# Reading a nanobody interface with a biotin attachment protein

A glutamate stands out among mostly hydrophobic neighbours on one strand of the target, the biotin attachment protein from a Chloroflexota bacterium. The starting nanobody lies along this strand using its third complementarity-determining region, CDR3.

Target sequence: MGMQDATIVRWLKNVGDEVLEGEDLVEIETAKVNEVIKAPVAGALTRLAVAEGQLVNVGALLAEIMEKS

Starting nanobody: QVQLQESGGGLVQTGGSLRLSCKASGRTSSILIMAWSRQAPGKQREFVASIRWRSGNTYYSGSVKGRFTVSRDNAKETVYLQMNDLKPEDSAVYYCAARARPAVGLFAILVTYWGRGTQVTVSS

Structure prediction before any mutation:
Amino acid sequence: MGMQDATIVRWLKNVGDEVLEGEDLVEIETAKVNEVIKAPVAGALTRLAVAEGQLVNVGALLAEIMEKS
Amino acid sequence: QVQLQESGGGLVQTGGSLRLSCKASGRTSSILIMAWSRQAPGKQREFVASIRWRSGNTYYSGSVKGRFTVSRDNAKETVYLQMNDLKPEDSAVYYCAARARPAVGLFAILVTYWGRGTQVTVSS
């Protein structure tokens, strides 16, 4: 299996921030490159599930968003 | 996107029963859990009950266990809250919520969607 782990480089948003769909949330580092994970919906960022510097496996929960109705 | 529509609220006497419904629409395949919460005036929103979308496993707060039942109708994409032996303390706006994983990717971002709420008023 070609699985990738990542390290959390920095959070670009804080709990309580409003985000737009596609807005940058967190920079991660894989074996080759840094990547940016983006918000899948607009809403309020309610939880950061992992800390900067933390190693995470594929499938790990990074964050939670409350979608605005 | 997921949209949630609650219905079934109303006025009922102490000891009575009501059944709430929550219809889910949109990208419902992304839903992992459906839940009911409630908020009385001046109080924080509190968890009532939940049901895992796929397994049907249920969980209840201590204040409603034995009196309320959450259930699911797979064909209608609808979750119900059967509320029996109602008490004045159960008066609140009841909200349906869904926790979903809408984005396809290697790492998970969970999203919570809320309905608009339905008022339940239990009179003495």

All structures and outcomes here come from computation, not measurement. Numbering is sequential along each chain rather than by an antibody scheme, and residues are the nanobody's unless marked as the target's. Each variant is made from, and compared with, the best design so far, called the working design.

## 1. R99G

With R99G in CDR3, is binding tightened or loosened?

Loosened, by prediction, so the working design stays. R99 forms a salt bridge with target E64, whereas glycine has no side chain to reach it. I109 also loses contact with target A63. The missing charge pair probably explains much of the drop.

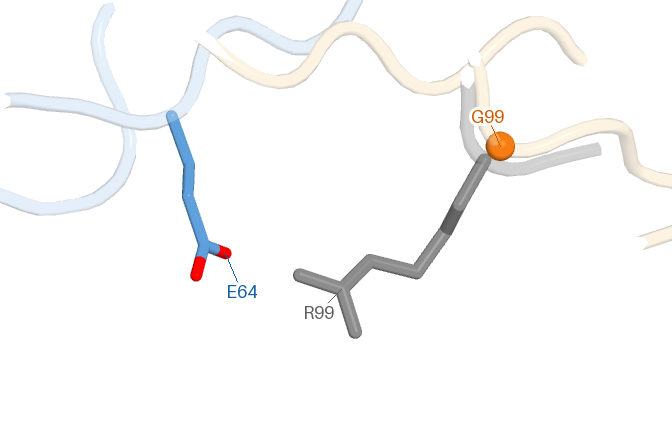
R99G beside target E64, with the old side chain in gray, the new residue in orange and the target in blue. In every panel, a dashed line is a polar contact in that particular model; the text counts only contacts that most of the models share.

## 2. L106F, F107R and L110W

Could L106F, F107R and L110W boost affinity?

No, predicted binding falls sharply, and the variant is dropped. In the working design, L106 touches target V58, L110 touches target L61, and F107 nestles among target A6, I28, V56, N57, V58 and L62. Arginine plausibly suits that mostly hydrophobic patch poorly, but the variant cannot be placed reliably, and no replacement is isolated.

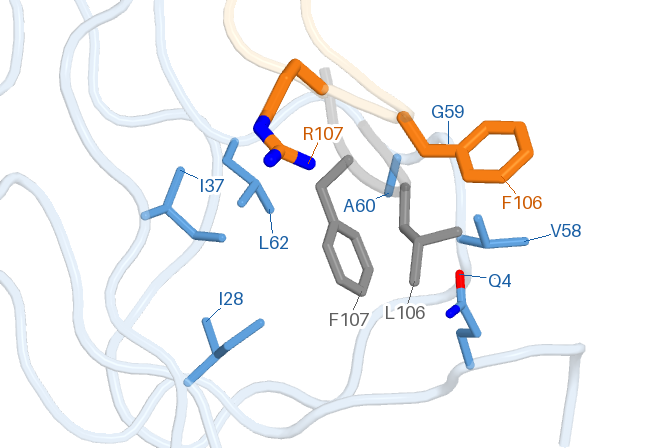
F107R and L106F with target Q4, I28, I37, V58 and L62.

## 3. N57S

Does N57S in the nanobody's CDR2 tend to improve or spoil binding?

It seems to do neither in the model. Neither asparagine nor serine makes lasting contact with the target, which may explain the indifference. The working design keeps asparagine.

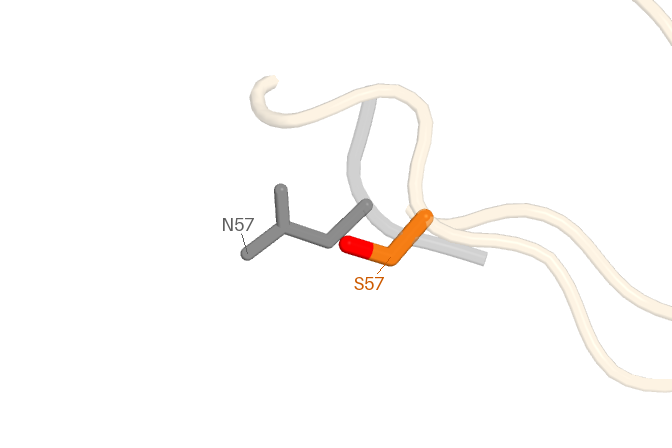
The nanobody's N57S, with no target residue near enough to draw.

## 4. F107T, I109N and T112V

What happens to binding with F107T, I109N and T112V?

It is predicted to go down steeply, so none is kept. F107 ordinarily fills the hydrophobic patch, I109 lies against target I37, P40, A63 and I65, and the T112 backbone hydrogen-bonds to target I65 and E67. No dependable arrangement emerges for the variant. Polar side chains at 107 and 109 may give up needed hydrophobic burial, though their separate effects are unknown.

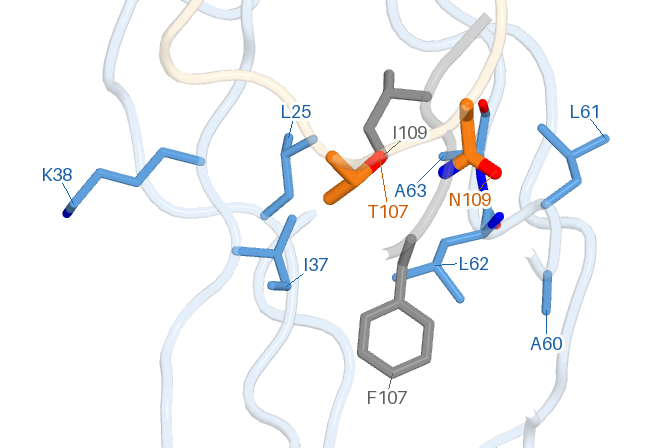
F107T and I109N, overlaid on the earlier pose, with target L25, I37, L62 and A63.

## 5. A108L

With A108L, does the nanobody hold more tightly or more loosely?

Seemingly neither, as modelled, and alanine stays. Both residues touch target L61 and form backbone hydrogen bonds with target A60 and L62. This CDR3 position appears to work mainly through its backbone, so extra bulk adds little.

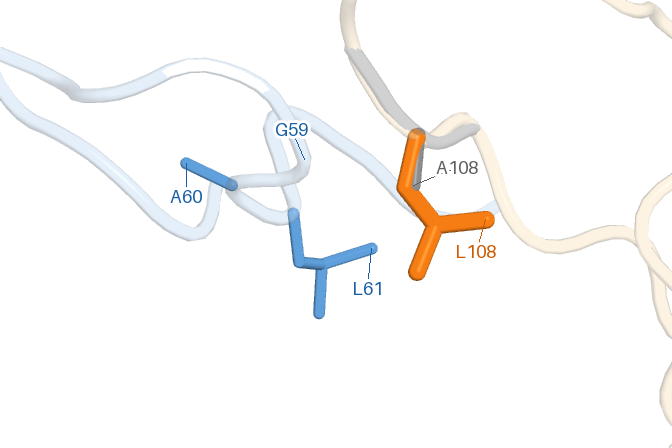
A108L beside target G59, A60 and L61.

## 6. I109P, L110F and Y113P

Could I109P, L110F and Y113P strengthen binding?

No, binding is expected to be far weaker, and the working design stands. I109 supplies hydrophobic contact, the L110 backbone pairs with target A63 and I65, and Y113 rests against target E67. The variant's placement is too uncertain to assign contacts. Proline restricts the backbone and lacks an amide hydrogen, so the prolines may distort this paired stretch.

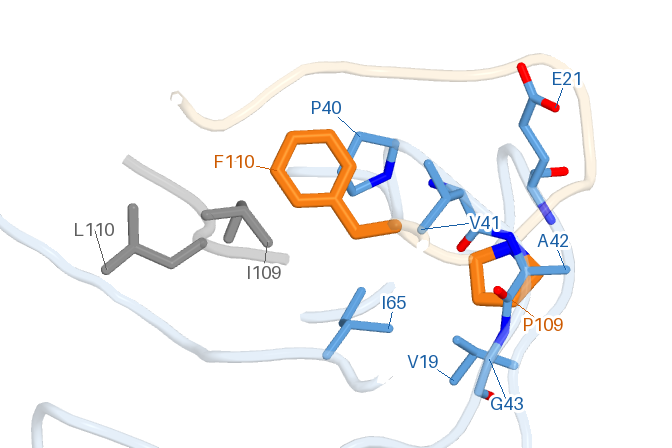
I109P and L110F, overlaid on the earlier pose, with target P40, V41 and I65.

## 7. M34V, F107Y and L110I

Do M34V, F107Y and L110I together improve or spoil binding?

They improve it in the prediction, and this variant becomes the working design. Y107 keeps the phenylalanine's contacts and adds a hydrogen bond to the backbone of target Q4. I110, like leucine, touches target L61 and pairs with target A63 and I65. Position 34, in CDR1, has no sustained target contact before or after. The new bond is an appealing explanation, but the gain belongs to the set.

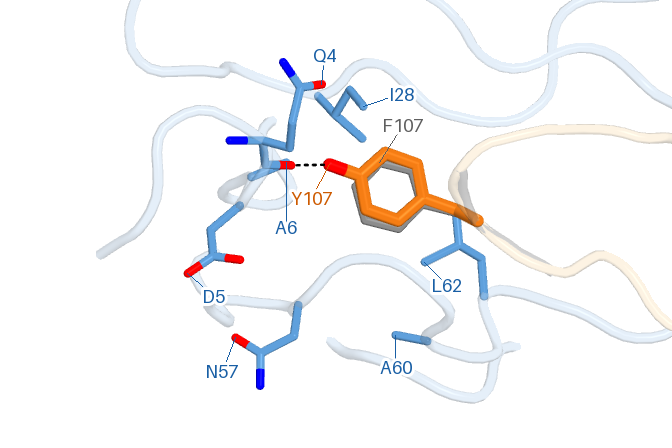
F107Y among target Q4, A6, I28, N57 and L62.

## 8. Y107F, I110F and T112V

What becomes of binding with Y107F, I110F and T112V?

It is computed to stay about level, so the working design is unchanged. F107 loses the hydrogen bond to target Q4, while F110 and V112 keep their backbone bonds and gain contact with target E64. These changes may offset each other, or each may matter little.

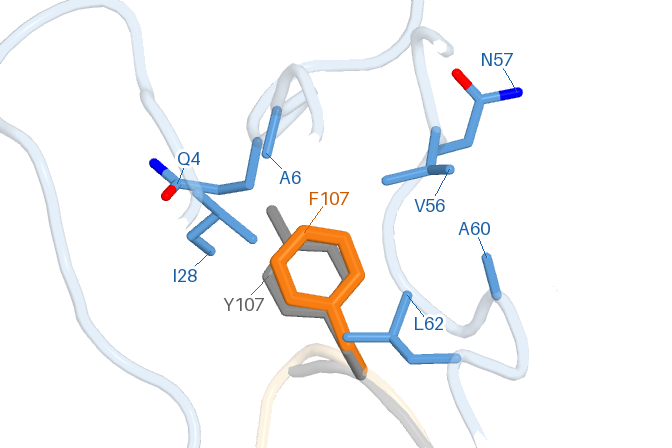
Y107F with target Q4, A6, I28, V56 and L62.

## 9. L106R, Y107R and T112V

With L106R, Y107R and T112V, is binding tightened or loosened?

Greatly loosened, by prediction, and the variant is discarded. L106 normally lies against target Q4 and V58, with Y107 in the hydrophobic patch. The variant finds no convincing fit. Since T112V is tolerated in variant 8, suspicion falls on the arginines, particularly at 107, where burying a charge should be costly.

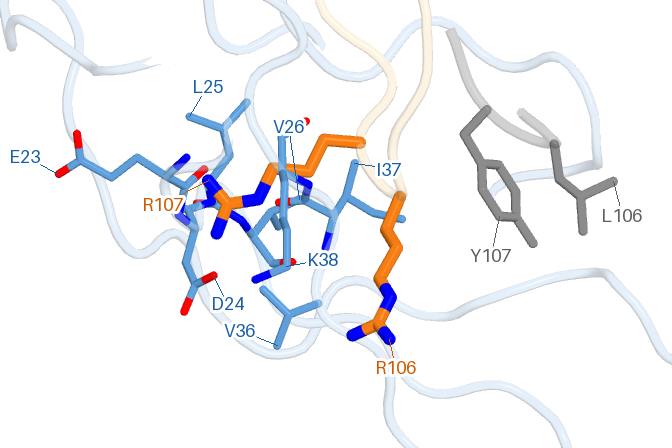
Y107R and L106R, overlaid on the earlier pose, with target E23, D24, L25 and I37.

## 10. R99E, L106E and Y113T

Could R99E, L106E and Y113T raise affinity?

No, modelled affinity falls, and none is carried forward. E99 loses the salt bridge to target E64. E106 keeps its backbone bond to target G59 but leaves target Q4 and V58. T113 hydrogen-bonds to target E67 instead of resting against it. Contacts of A103 with target P40 and I109 with target A63 also disappear. The lost salt bridge echoes R99G, though it need not be the whole cause.

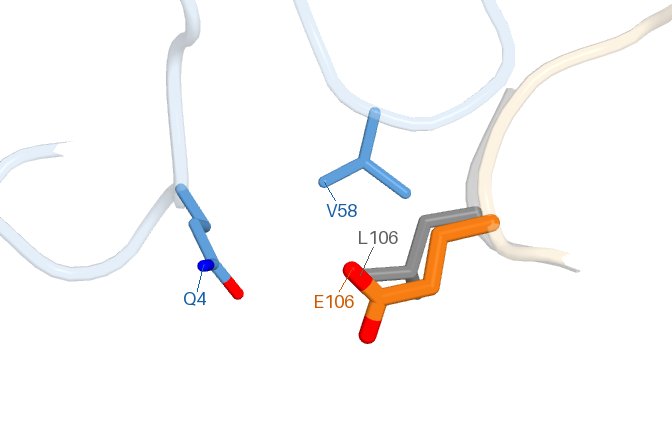
L106E beside target Q4 and V58.

## 11. V111G

Does V111G tend to help or harm binding?

It is predicted to harm it severely, so valine stays. V111 sits against target V41 and E67, between CDR3 residues that pair with the target's backbone. With glycine, no trustworthy complex emerges. The valine probably both fills space and steadies the extended chain, which flexible glycine would do poorly.

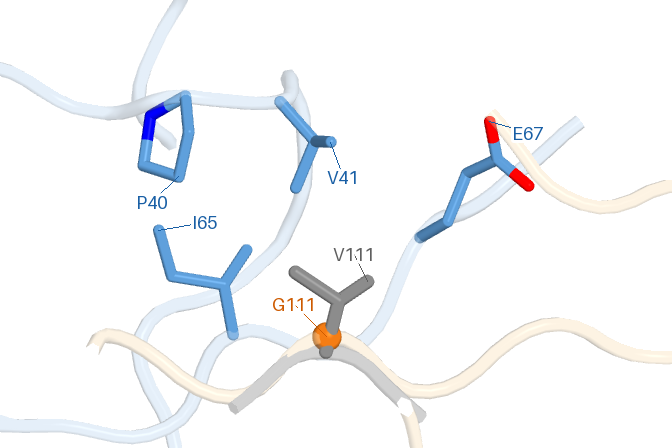
V111G with target P40, V41, I65 and E67.

## 12. P102V

What happens to binding in the P102V variant?

Predicted binding goes up, making this the working design. Valine touches target P40 just as proline does, but the surrounding CDR3 contacts shift. R101 gains a hydrogen bond to the backbone of target G59, and V104 meets target I37 and P40. Meanwhile, A103 leaves target P40, and Y107 leaves target N57 and V58. Removing proline's constraint may let the loop settle more favorably.

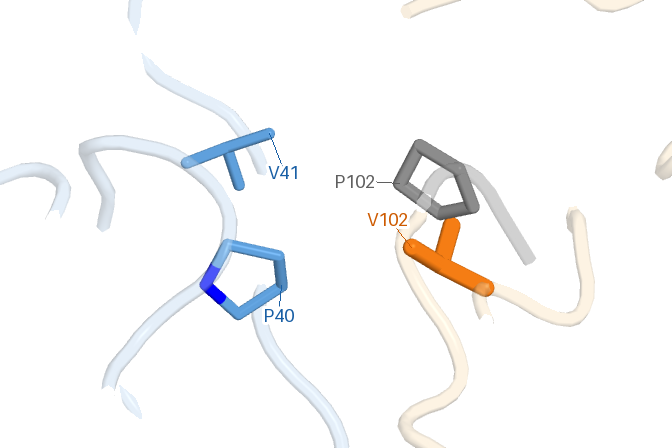
P102V beside target P40 and V41.

## 13. Y113D

With Y113D at the end of CDR3, is binding tighter or looser?

Looser, according to the model, so tyrosine remains. Aspartate still touches target E67 but brings a negative charge close to it, and repulsion is the likely cost. L106 also loses contact with target Q4.

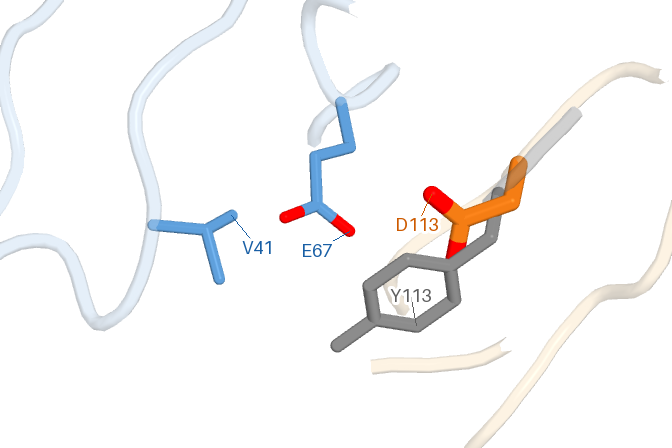
Y113D beside target V41 and E67.

## 14. V102A, I110Y and Y113R

Could V102A, I110Y and Y113R boost binding?

No, it is expected to stay roughly level, and the working design holds. A102 still touches target P40. Y110 keeps the backbone bonds and the contacts with target L61 and E64. R113 adds a salt bridge to target E67, while R101 loses its bond to target G59. In this combination, the added charge pair brings no evident net benefit.

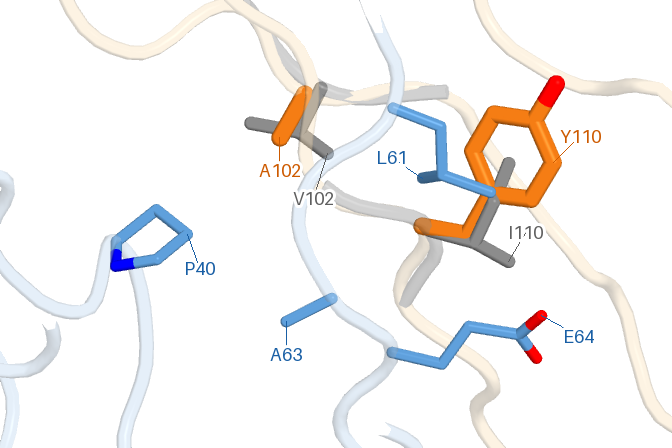
I110Y and V102A with target P40, L61, A63 and E64.

## 15. I33S

Does I33S in CDR1 tend to improve or spoil binding?

Apparently neither, by prediction, and it is not adopted. Neither side chain engages the target consistently. L106 loses contact with target Q4, which suggests that this contact matters little.

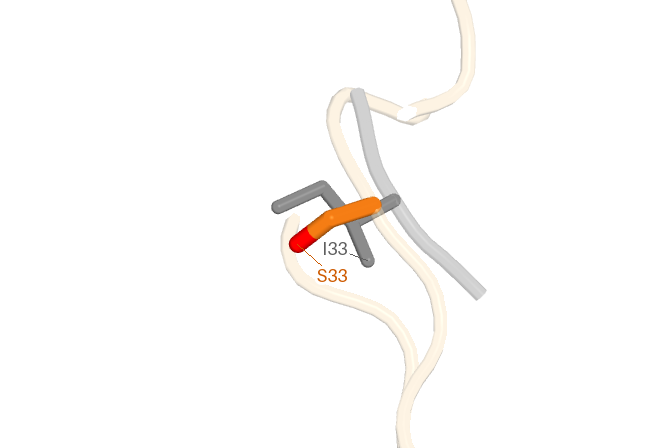
I33S, with no target residue close enough to show.

## 16. V104I, A108V and I110G

How does binding respond to V104I, A108V and I110G?

It goes down in the model, so the variant is set aside. I104 keeps contact with target I37 and P40, and V108 adds contact with target G59 and L61. G110 retains its backbone bonds but no longer covers target L61 and E64, and R101 loses its bond to target G59. The missing side chain at 110 is a plausible cause, although it is not tested alone.

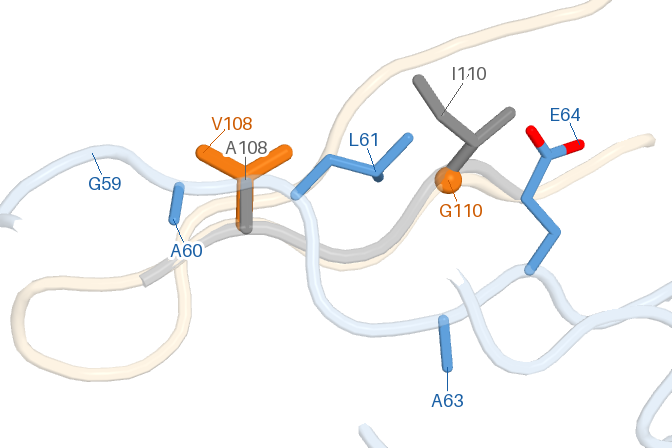
A108V and I110G with target G59, A60, L61, A63 and E64.

## 17. V104Q, Y107F and T112V

With V104Q, Y107F and T112V, is binding tightened or loosened?

Seemingly neither, as computed, so the working design stays. Q104 keeps valine's contacts, and also touches target K38 and hydrogen-bonds to its backbone. F107 loses the bond to target Q4 but gains contact with target A6, V112 preserves the backbone pairing, and L106 leaves target Q4. As in variant 8, the tyrosine hydroxyl looks dispensable alongside other replacements.

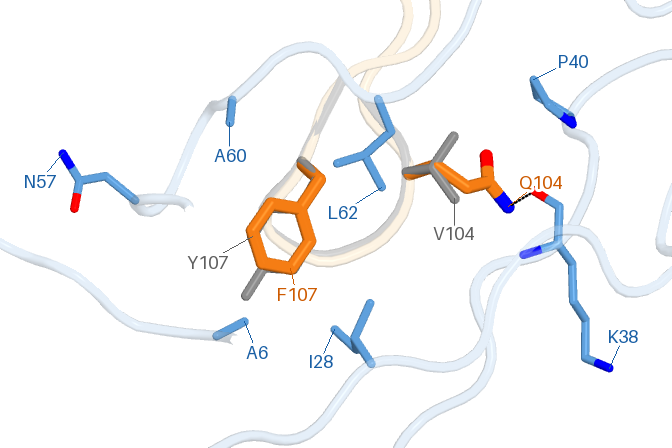
Y107F and V104Q with target A6, I28, K38, P40 and L62.

## 18. R101L

Could R101L in CDR3 increase affinity?

No, predicted affinity barely moves, and arginine is retained. Leucine gives up the hydrogen bond to the backbone of target G59 and finds no stable contact of its own. L106 also leaves target Q4. The arginine's bond therefore seems to contribute little.

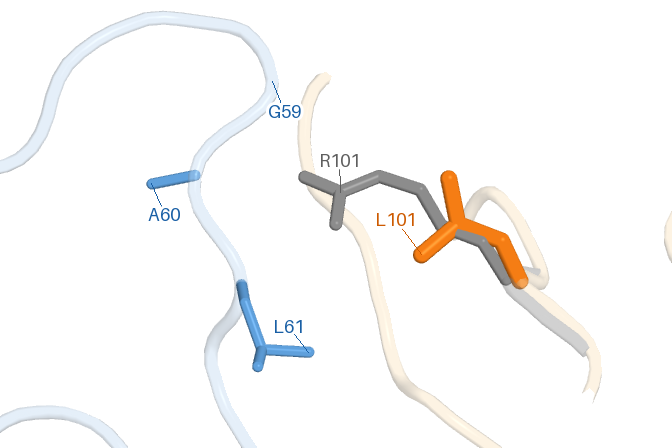
R101L with target G59, A60 and L61.

## 19. A108P

Does A108P tend to improve or spoil binding?

It is predicted to spoil it, so alanine stays. Proline touches target G59, A60 and L61 and keeps the backbone bond to target L62, but lacks the amide hydrogen for the bond to target A60. Y107 also trades contact with target I37 for target V58. Because leucine is tolerated here, the broken backbone pairing is a likelier cause than size.

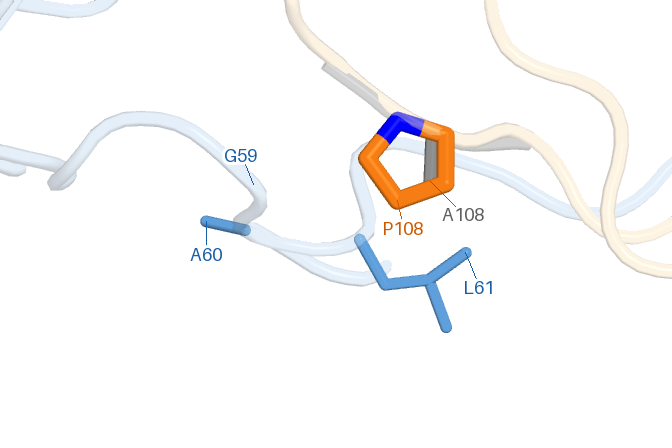
A108P beside target G59, A60 and L61.

## What this target wants from a binder

The best design overall is variant 12, which carries M34V, P102V, F107Y and L110I. Its interface is confidently modelled, and it is predicted to bind far better than the start.

Final nanobody: QVQLQESGGGLVQTGGSLRLSCKASGRTSSILIVAWSRQAPGKQREFVASIRWRSGNTYYSGSVKGRFTVSRDNAKETVYLQMNDLKPEDSAVYYCAARARVAVGLYAIIVTYWGRGTQVTVSS

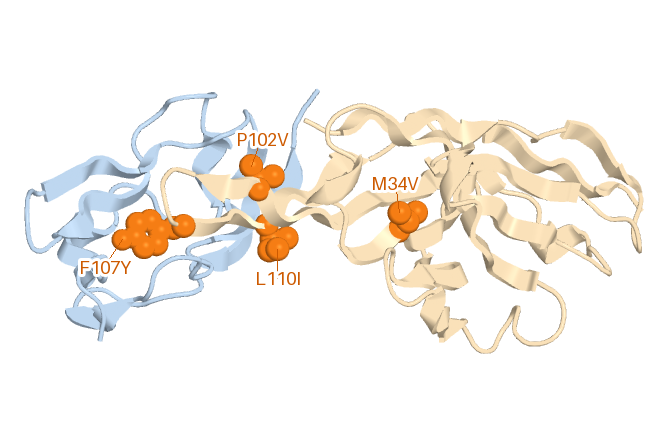
The whole final complex, with the target pale blue, the nanobody pale orange and side chains that differ from the start as orange spheres.

The predictions favor an extended CDR3 whose backbone at 106, 108, 110 and 112 pairs with the target between its G59 and E67. Hydrophobic side chains flank that pairing: tyrosine or phenylalanine at 107 against target I28, V56 and L62, isoleucine at 109 against target P40 and I65, and valine at 111 against target V41. Position 110 accepts several bulky side chains over target L61. The models also favor arginine at 99 opposite target E64, and valine over proline at 102. Positions 33, 57, 101 and 104 appear more forgiving.

The predictions argue against glycine at 99 or 111, proline at 108, and aspartate at 113 beside target E67. On the less direct evidence of combined replacements, they also disfavor charge at 106, arginine or threonine at 107, asparagine at 109, glycine at 110, and proline at 109 or 113.